# A helical minibinder against a phage head-tail connector protein

The target is a phage gp6-like head-tail connector protein from Bacillota, a member of a family that helps join a phage's head to its tail. The sequence used may represent a single domain.

Target sequence: MKISDVTIDDLKEYAHVYHNEDDKLFTSILAAGKSYIKGYTGLSIEKMDELEDITIVLFVLSNEMYDNRTFSVQDDKVNFVVKSILDMHSINLL

Starting binder, 92 residues: GEEKDYGRLVDIYIEVKEELVEINEDYSPRTKKSARILLRLMRKKLKKLDPETQRRILKRNVLNAIAVAENMGPVGSSVRRRLKEIEEALDQ

In silico complex, binder last:
């Protein structure tokens, strides 16, 4: 699945959410997750769509935001495996 | 060659990170499952890289993982020691 094809229904299924009461939060989470990944890596959306592991990263970040009832990514709380993947794709960052 | 065989260090590093994922009390079972998938994909990607790029990425990731293990306190001390052994091997 390409990251640009991810919908809030995909995020809800990953999080085991089967009601619609949090749809506005999921919309914000989806935007925040993509923005964080793009800002961290410096990749274009077209490049991100080529990377299946980047899509998995979005699901992990989104579920963590939902569990914490937030729509912002706290860099110091990001899963260390997620950071490892993002770092690998951000070869120009030191 | 034995002198610059980073493929084995990639395998050891991924195994150590898998252990670090499993001992993390803050990760839900779903998070641990996704992290295992990410580590499998990372292993595949790292093994396709040229040796210099492998070393550079391993060094950066090992240093970050040492910091993570230190923040876990005593539960992370065995993992931290193993990561330092990898770091030393990379510095040869």
């Amino acid at each position: 699945m390409k990251i640009s094809d991810v919908t809030i229904d995909d995020l809800k299924e990953y999080a085991h959410v089967y009601h619609n009461e949090d749809d506005k939060l999921f919309t914000s989470i989806l935007a925040a997750g993509k923005s964080y990944i793009k800002g961290y890596t410096g990749l274009s959306i077209e490049k991100m769509d080529e990377l299946e592991d980047i899509t998995i990263v979005l699901f992990v970040l989104s579920n963590e935001m939902y569990d914490n009832r937030t729509f912002s990514v706290q860099d110091d709380k990001v899963n260390f495996v997620v950071k490892s993947i993002l770092d690998m794709h951000s070869i120009n960052l030191l | 060659g034995e002198e610059k065989d980073y493929g084995r260090l990639v395998d050891i590093y991924i195994e150590v990170k898998e252990e670090l994922v499993e001992i993390n009390e803050d990760y839900s079972p779903r998070t641990k499952k996704s992290a295992r998938i990410l580590l499998r994909l990372m292993r595949k990607k790292l093994k396709k890289l040229d040796p210099e790029t492998q070393r550079r990425i391993l060094k950066r990731n090992v240093l970050n993982a040492i910091a993570v293990a230190e923040n876990m306190g005593p539960v992370g001390s065995s993992v931290r020691r193993r990561l330092k052994e990898i770091e030393e091997a990379l510095d040869q």

The site is mostly helical. One stretch of the target presents Phe80, Val81, Ser84, Ile85, Asp87, Met88 and His89, another presents Asp53, Ile56 and Val57, and Tyr14 and His16 lie to one side. The binder's second helix runs across these regions, its first helix meets Phe80, and its third lies by Ser84 and Asp87.

Every structure here is a model, and each effect on binding comes from a computed assessment of the interface rather than an experiment. Each mutant is made from, and compared with, the best design so far, called the incumbent.

## Around the target's Phe80, Val81 and Ser84

The first mutation is V21R, in the binder's first helix, where Val21 rests against the target's Phe80. The mutant ranks lower and is set aside. Its placement on the target is too uncertain for new contacts to be read. A long, charged side chain is probably a poor substitute for a compact hydrophobic one beside this ring.

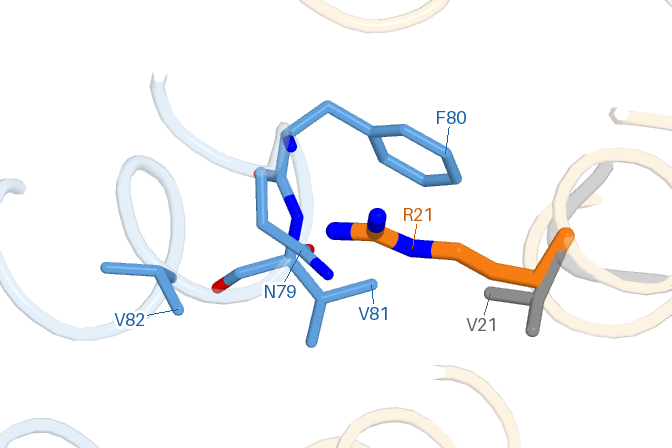
V21R laid onto the earlier design's pose near the target's Asn79, Phe80, Val81 and Val82, with the old side chain gray, the new one orange and target residues blue. Throughout, dashed lines are the polar contacts of just the one model drawn; a bond that most other predictions lack is treated as absent in the text.

In the second helix, A35S replaces an alanine that touches the target's Val81. The mutation is predicted to strengthen binding, and the mutant becomes the incumbent. Ser35 keeps that contact and hydrogen-bonds to the target's Asn79, although the binder's Arg30 loses its bond to the backbone of the target's Tyr14. Serine may suit the spot because it adds a polar group with little extra bulk.

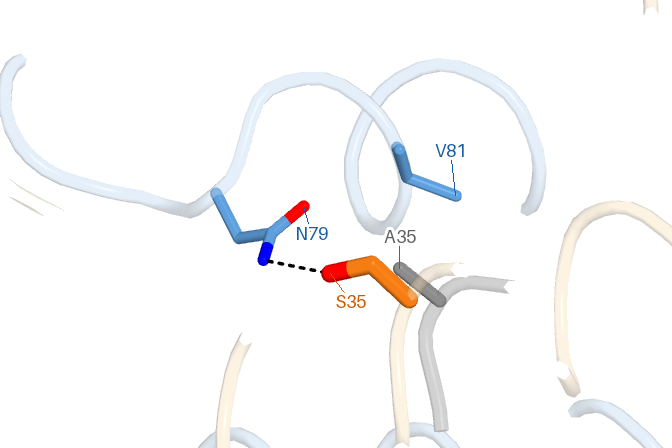
A35S beside the target's Asn79 and Val81.

N61L, in the third helix, removes an asparagine that lies against the target's Ser84 and hydrogen-bonds to it. The ranking hardly moves, so the binder keeps Asn61. Leucine touches the target's Ser84 and Asp87 but cannot form the bond, and the binder's Leu38 and Val68 lose contact with the target's Val57 and Phe80, respectively. Gains and losses may roughly cancel.

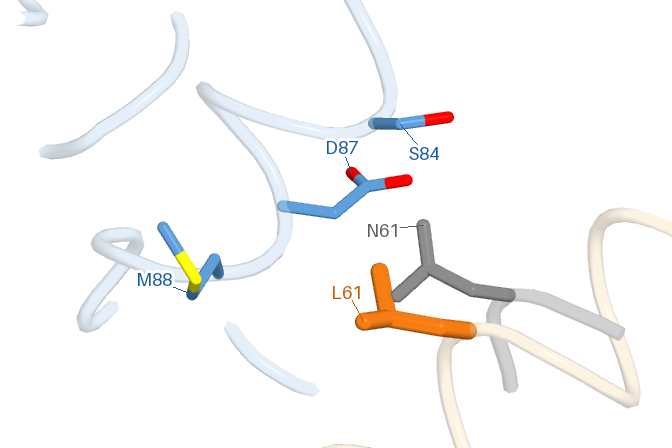
N61L with the target's Ser84, Asp87 and Met88.

L38V shortens a leucine in the second helix that nestles among the target's Ile56, Val57, Val81 and Ile85. This is predicted to destabilize the complex severely, and the incumbent stands. No reliable binding geometry emerges. Valine is also hydrophobic, but it probably falls short of filling the space, and its branching next to the backbone is less favorable in a helix.

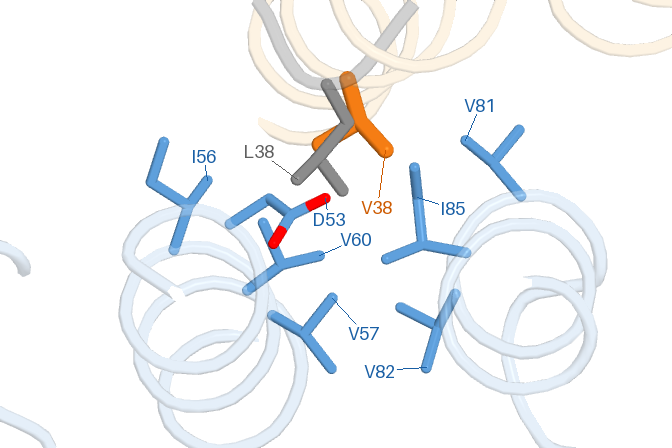
L38V among the target's Asp53, Ile56, Val57, Val60, Val81, Val82 and Ile85.

N61Q lengthens the binder's asparagine, the hydrogen-bonding partner of the target's Ser84, by one methylene group. The mutant ranks higher and takes over as incumbent. Gln61 preserves the existing interactions and also bonds to the backbone of Ser84. The likely advantage is an amide with longer reach, which neither asparagine nor leucine offers.

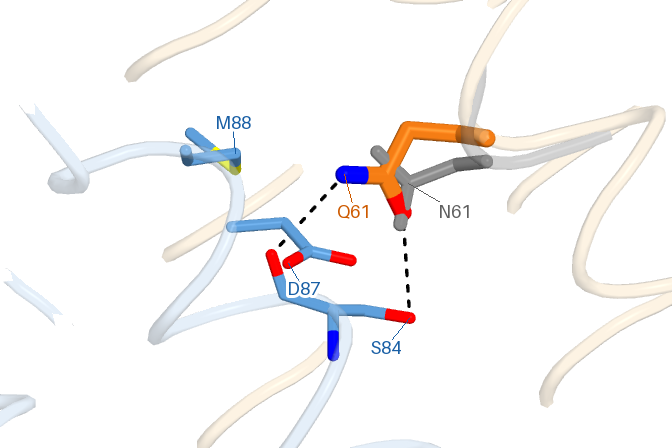
N61Q near the target's Ser84, Asp87 and Met88.

## The loop between the first two helices

N24M alters a binder loop residue that only grazes the target's Phe80. The mutation is predicted to be harmless but brings no gain, and it is not kept. Met24 does settle against the ring. With the binder's Lys17, Leu20, Val21 and Tyr27 already there, further coverage may be worth little.

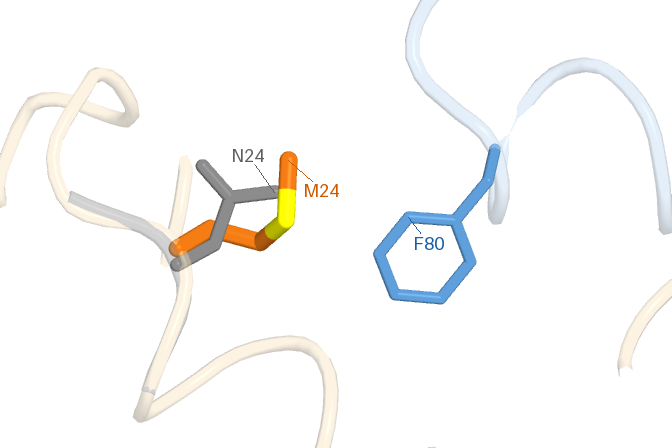
N24M next to the target's Phe80.

In the same loop, Y27I replaces a tyrosine that contacts the target's Asn79 and Phe80 and hydrogen-bonds to the backbone of Phe80. Predicted binding is essentially unchanged, and Tyr27 stays. Ile27 touches only Phe80, and the binder's Ser35 loses its bond to Asn79. These polar contacts therefore seem dispensable here, which also cautions against explaining the serine's benefit by its bond alone.

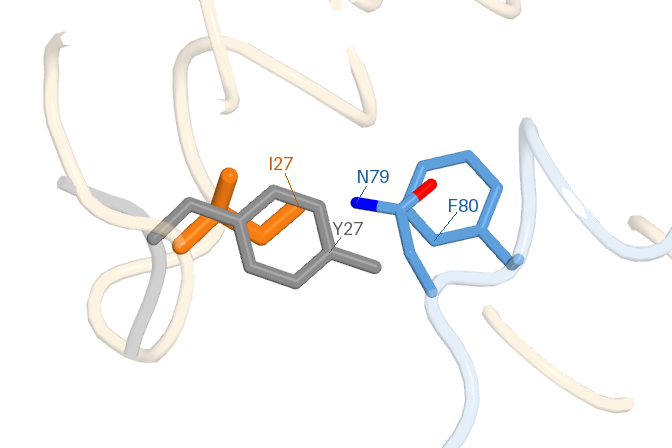
Y27I with the target's Asn79 and Phe80.

## The flanks of the second helix

The next mutant combines Y27M, K45Y and R81A. The binder's Tyr27 has the contacts just described, and its Arg81, in the fourth helix, has no lasting contact with the target. Lys45, in the second helix, lies against the target's Asp53, Met88 and His89, with a salt bridge to the aspartate and a hydrogen bond to the histidine.

Together the mutations are expected to enhance affinity, and all three carry forward. Met27 touches the target's Phe80, while Tyr45 keeps the packing against Met88 and His89 without the lysine's polar bonds. Ala81 stays clear of the target, and the binder's Val68 loses contact with Phe80. The contacts do not explain the gain, and no single mutation can be credited.

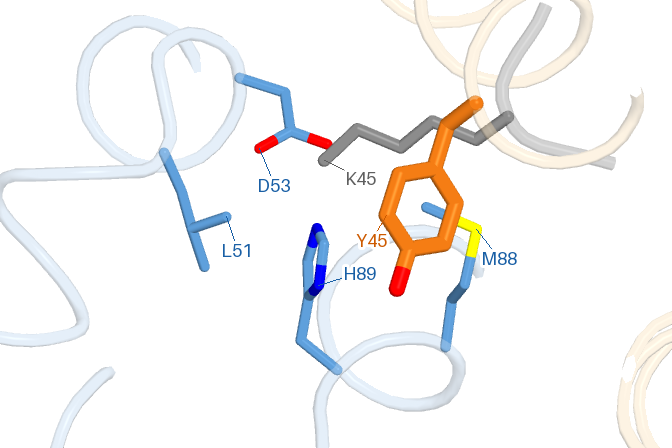
K45Y amid the target's Leu51, Asp53, Met88 and His89.

R30Q, L41M, Y45R and E85A then arrive together. In the binder's second helix, Arg30 contacts the target's Tyr14, Ala15 and His16 and hydrogen-bonds to His16, Asn63 and the Tyr14 backbone. Leu41 touches the target's Glu52 and Asp53, and Tyr45 its Met88 and His89. The binder's Glu85, in the fourth helix, has no stable partner on the target.

This mutant ranks higher and becomes the incumbent. Gln30 retains only the packing and backbone bond with the target's Tyr14. Met41 adds contact with the target's Ile56, Arg45 restores the salt bridge to Asp53 while holding Met88 and His89, and Ala85 remains off the interface. Wider packing and charge pairing are plausible contributors, but their shares cannot be separated.

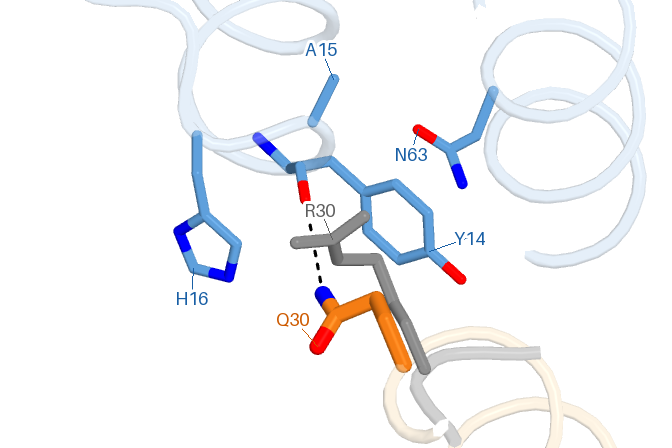
R30Q with the target's Tyr14, Ala15, His16 and Asn63.

## The third helix

T53Q changes a residue in the binder's third helix that makes no sustained contact with the target. The mutant ranks level with the incumbent and is not adopted. Gln53 finds no partner either, as is reasonable for an exchange of polar side chains away from the interface.

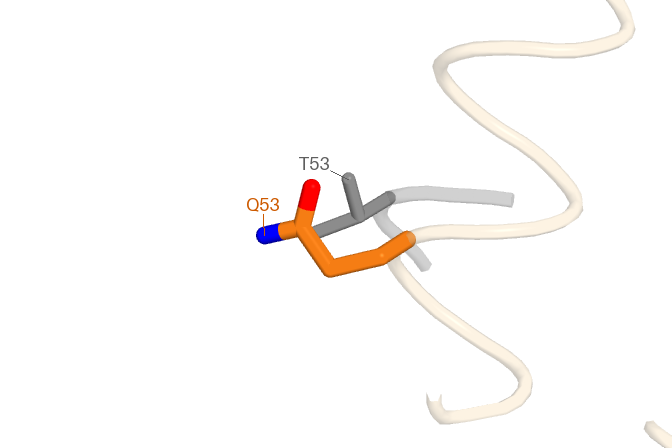
T53Q, with no target residue close enough to be drawn.

Farther along, R60Q replaces an arginine that forms a salt bridge with the target's Asp87 and touches its Leu93. No appreciable change in affinity is expected, and Arg60 remains. Glutamine gives up both interactions and leans on the target's Ile91 instead. The salt bridge may contribute little, as often happens when water competes for the charges.

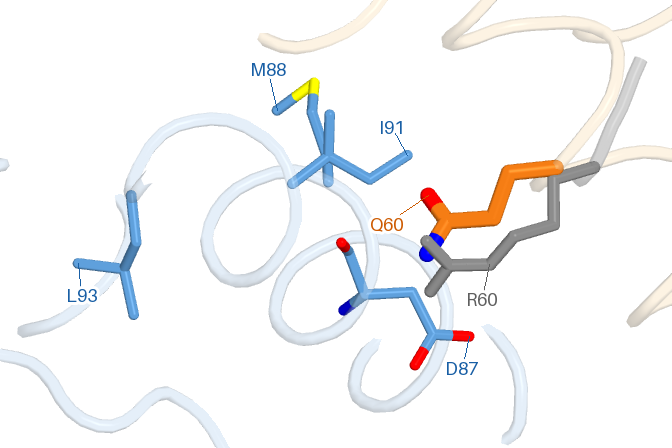
R60Q near the target's Asp87, Met88, Ile91 and Leu93.

## The second helix and the adjoining loop

R45F removes the binder arginine that pairs with the target's Asp53 and lies against its Met88 and His89. The substitution is predicted to be neutral, leaving the incumbent in place. Phe45 keeps the packing but not the salt bridge, and the binder's Asn64 loses a hydrogen bond to the target's Asp87. An aromatic face can apparently make up for the missing charge.

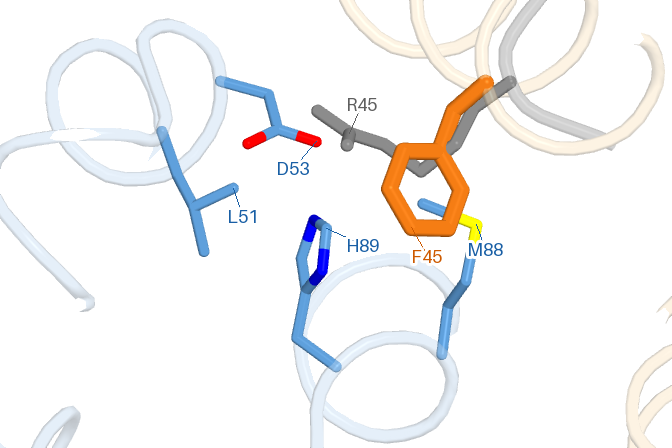
R45F with the target's Leu51, Asp53, Met88 and His89.

L38Y puts a phenolic ring in place of the binder's Leu38, which now touches the target's Asp53, Ile56, Val57, Val81 and Ile85. The mutant ranks far lower and is discarded. The model cannot place it with confidence. Tyrosine is probably too bulky and polar for this space, and the result with valine suggests a narrow tolerance for size in either direction.

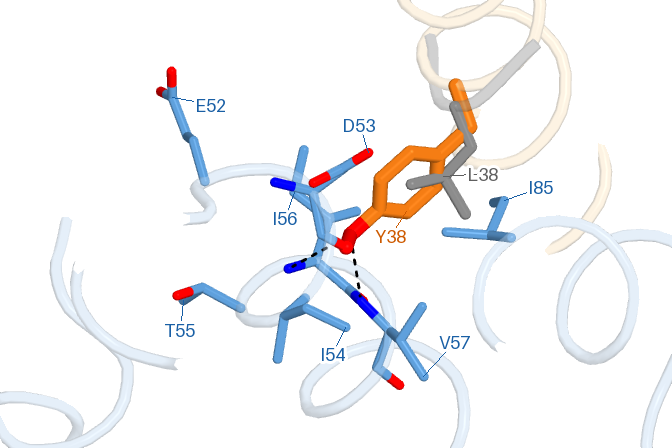
L38Y among the target's Glu52, Asp53, Ile54, Thr55, Ile56, Val57 and Ile85.

Back in the binder's loop, M27W enlarges the methionine resting on the target's Phe80. The ranking is about the same, so Met27 is retained. Tryptophan touches the target's Asn79 as well as Phe80, to no evident benefit. This position seems to accept large hydrophobic side chains of quite different shapes.

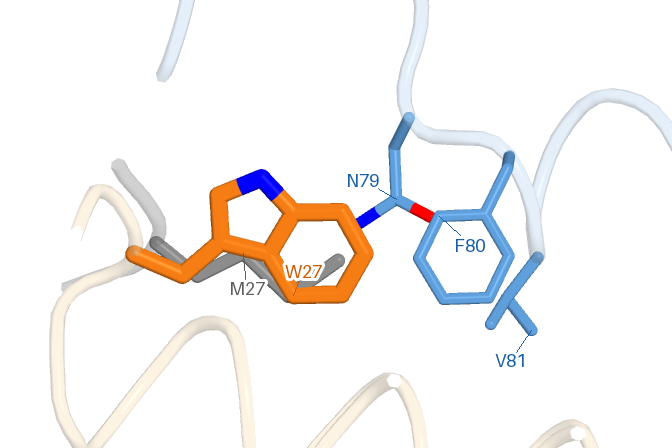
M27W beside the target's Asn79, Phe80 and Val81.

K17L, L38V and Q61Y alter three binder helices at once. Lys17 touches the target's Phe80 and hydrogen-bonds to its Ser84, Leu38 sits in the hydrophobic cluster around its Ile56 and Ile85, and Gln61 packs against Ser84 and bonds to its backbone.

The combination is predicted to weaken binding greatly, and none of it is kept. Leu17 holds Phe80 but loses the hydrogen bond. Val38 reaches the target's Val81 and Ile85 but no longer Asp53, Ile56 or Val57. Tyr61 keeps the Ser84 interactions and adds the target's Met88. Elsewhere, the binder's Thr31 and Val68 gain contacts with the target's Glu64 and Phe80, while its Leu46 and Asn64 lose theirs with Met88 and Asp87. L38V is the likeliest cause, given its earlier effect alone, but the other two mutations cannot be judged individually.

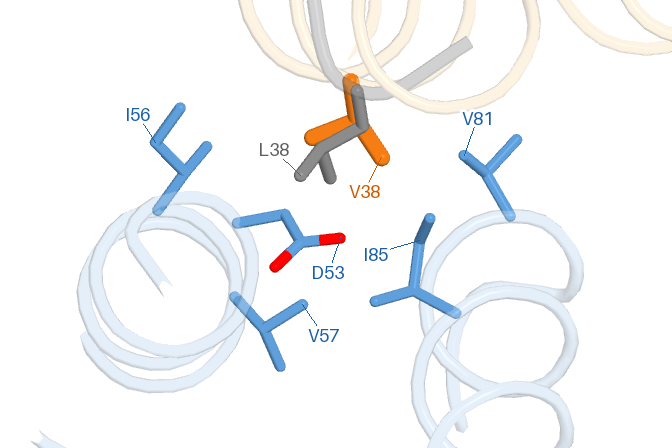
L38V with the target's Asp53, Ile56, Val57, Val81 and Ile85.

R45L places a shorter aliphatic residue where the binder's arginine spans the target's Asp53, Met88 and His89. It is expected to reduce affinity, so Arg45 stays. Leu45 touches only Met88. Since phenylalanine gives up the salt bridge without penalty, the more likely problem is the additional loss of His89, which lysine, tyrosine, arginine and phenylalanine all reach.

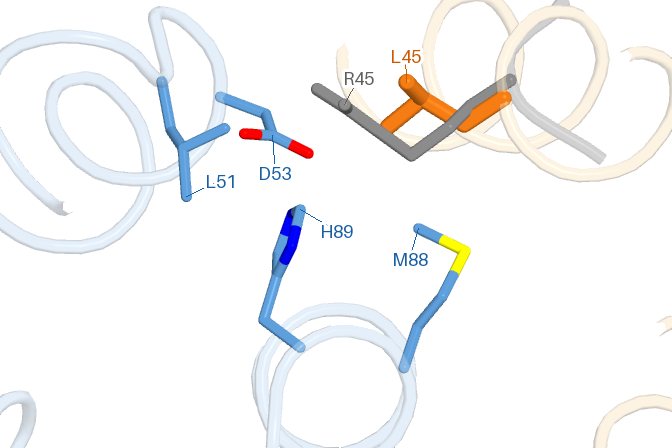
R45L near the target's Leu51, Asp53, Met88 and His89.

N24F introduces a ring at the binder's loop asparagine, which just brushes the target's Phe80. The mutation is predicted to be harmful, and the incumbent is unchanged. Phe24 packs against Phe80, as the tolerated methionine does, so the contacts do not account for the difference. A rigid ring may be harder for the loop to accommodate.

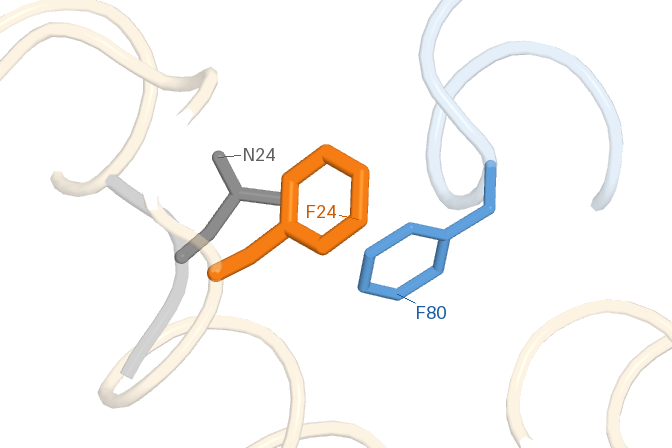
N24F beside the target's Phe80.

## The interface as a whole

The best design is the incumbent established by R30Q, L41M, Y45R and E85A. Relative to the start, it carries Y27M, R30Q, A35S, L41M, K45R, N61Q, R81A and E85A. It ranks far higher than the starting binder, and its interface is predicted with confidence.

Final binder: GEEKDYGRLVDIYIEVKEELVEINEDMSPQTKKSSRILLRMMRKRLKKLDPETQRRILKRQVLNAIAVAENMGPVGSSVRARLKAIEEALDQ

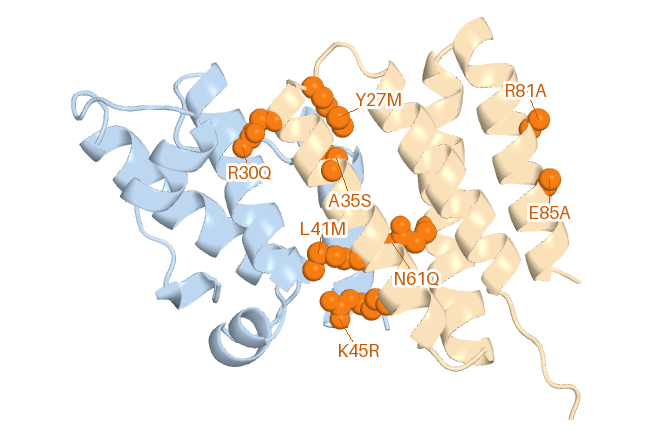
The whole final complex, with the target pale blue, the binder pale orange and side chains that differ from the start shown as orange spheres.

The predictions favor a binder whose second helix lays closely fitting hydrophobic side chains across the target's Ile56, Val57, Val81, Ile85 and Met88. Leucine at binder position 38 is the clearest requirement, with Leu39, Met41, Met42 and Leu46 extending the patch. Serine is preferred to alanine at position 35, although its bond to the target's Asn79 is absent from the final model. Position 45 calls for a long or aromatic side chain that reaches both Met88 and His89 of the target, and a charge there appears optional.

Around this core, the models favor glutamine at binder position 61 for the backbone of the target's Ser84, and a compact hydrophobic residue at position 21 for its Phe80. The binder's Gln30 and Ser34 supply hydrogen bonds to the target's Tyr14, while positions 27, 53 and 60 tolerate the substitutions tried. The choices the predictions argue against are valine or tyrosine at 38, arginine at 21, leucine at 45 and phenylalanine at 24.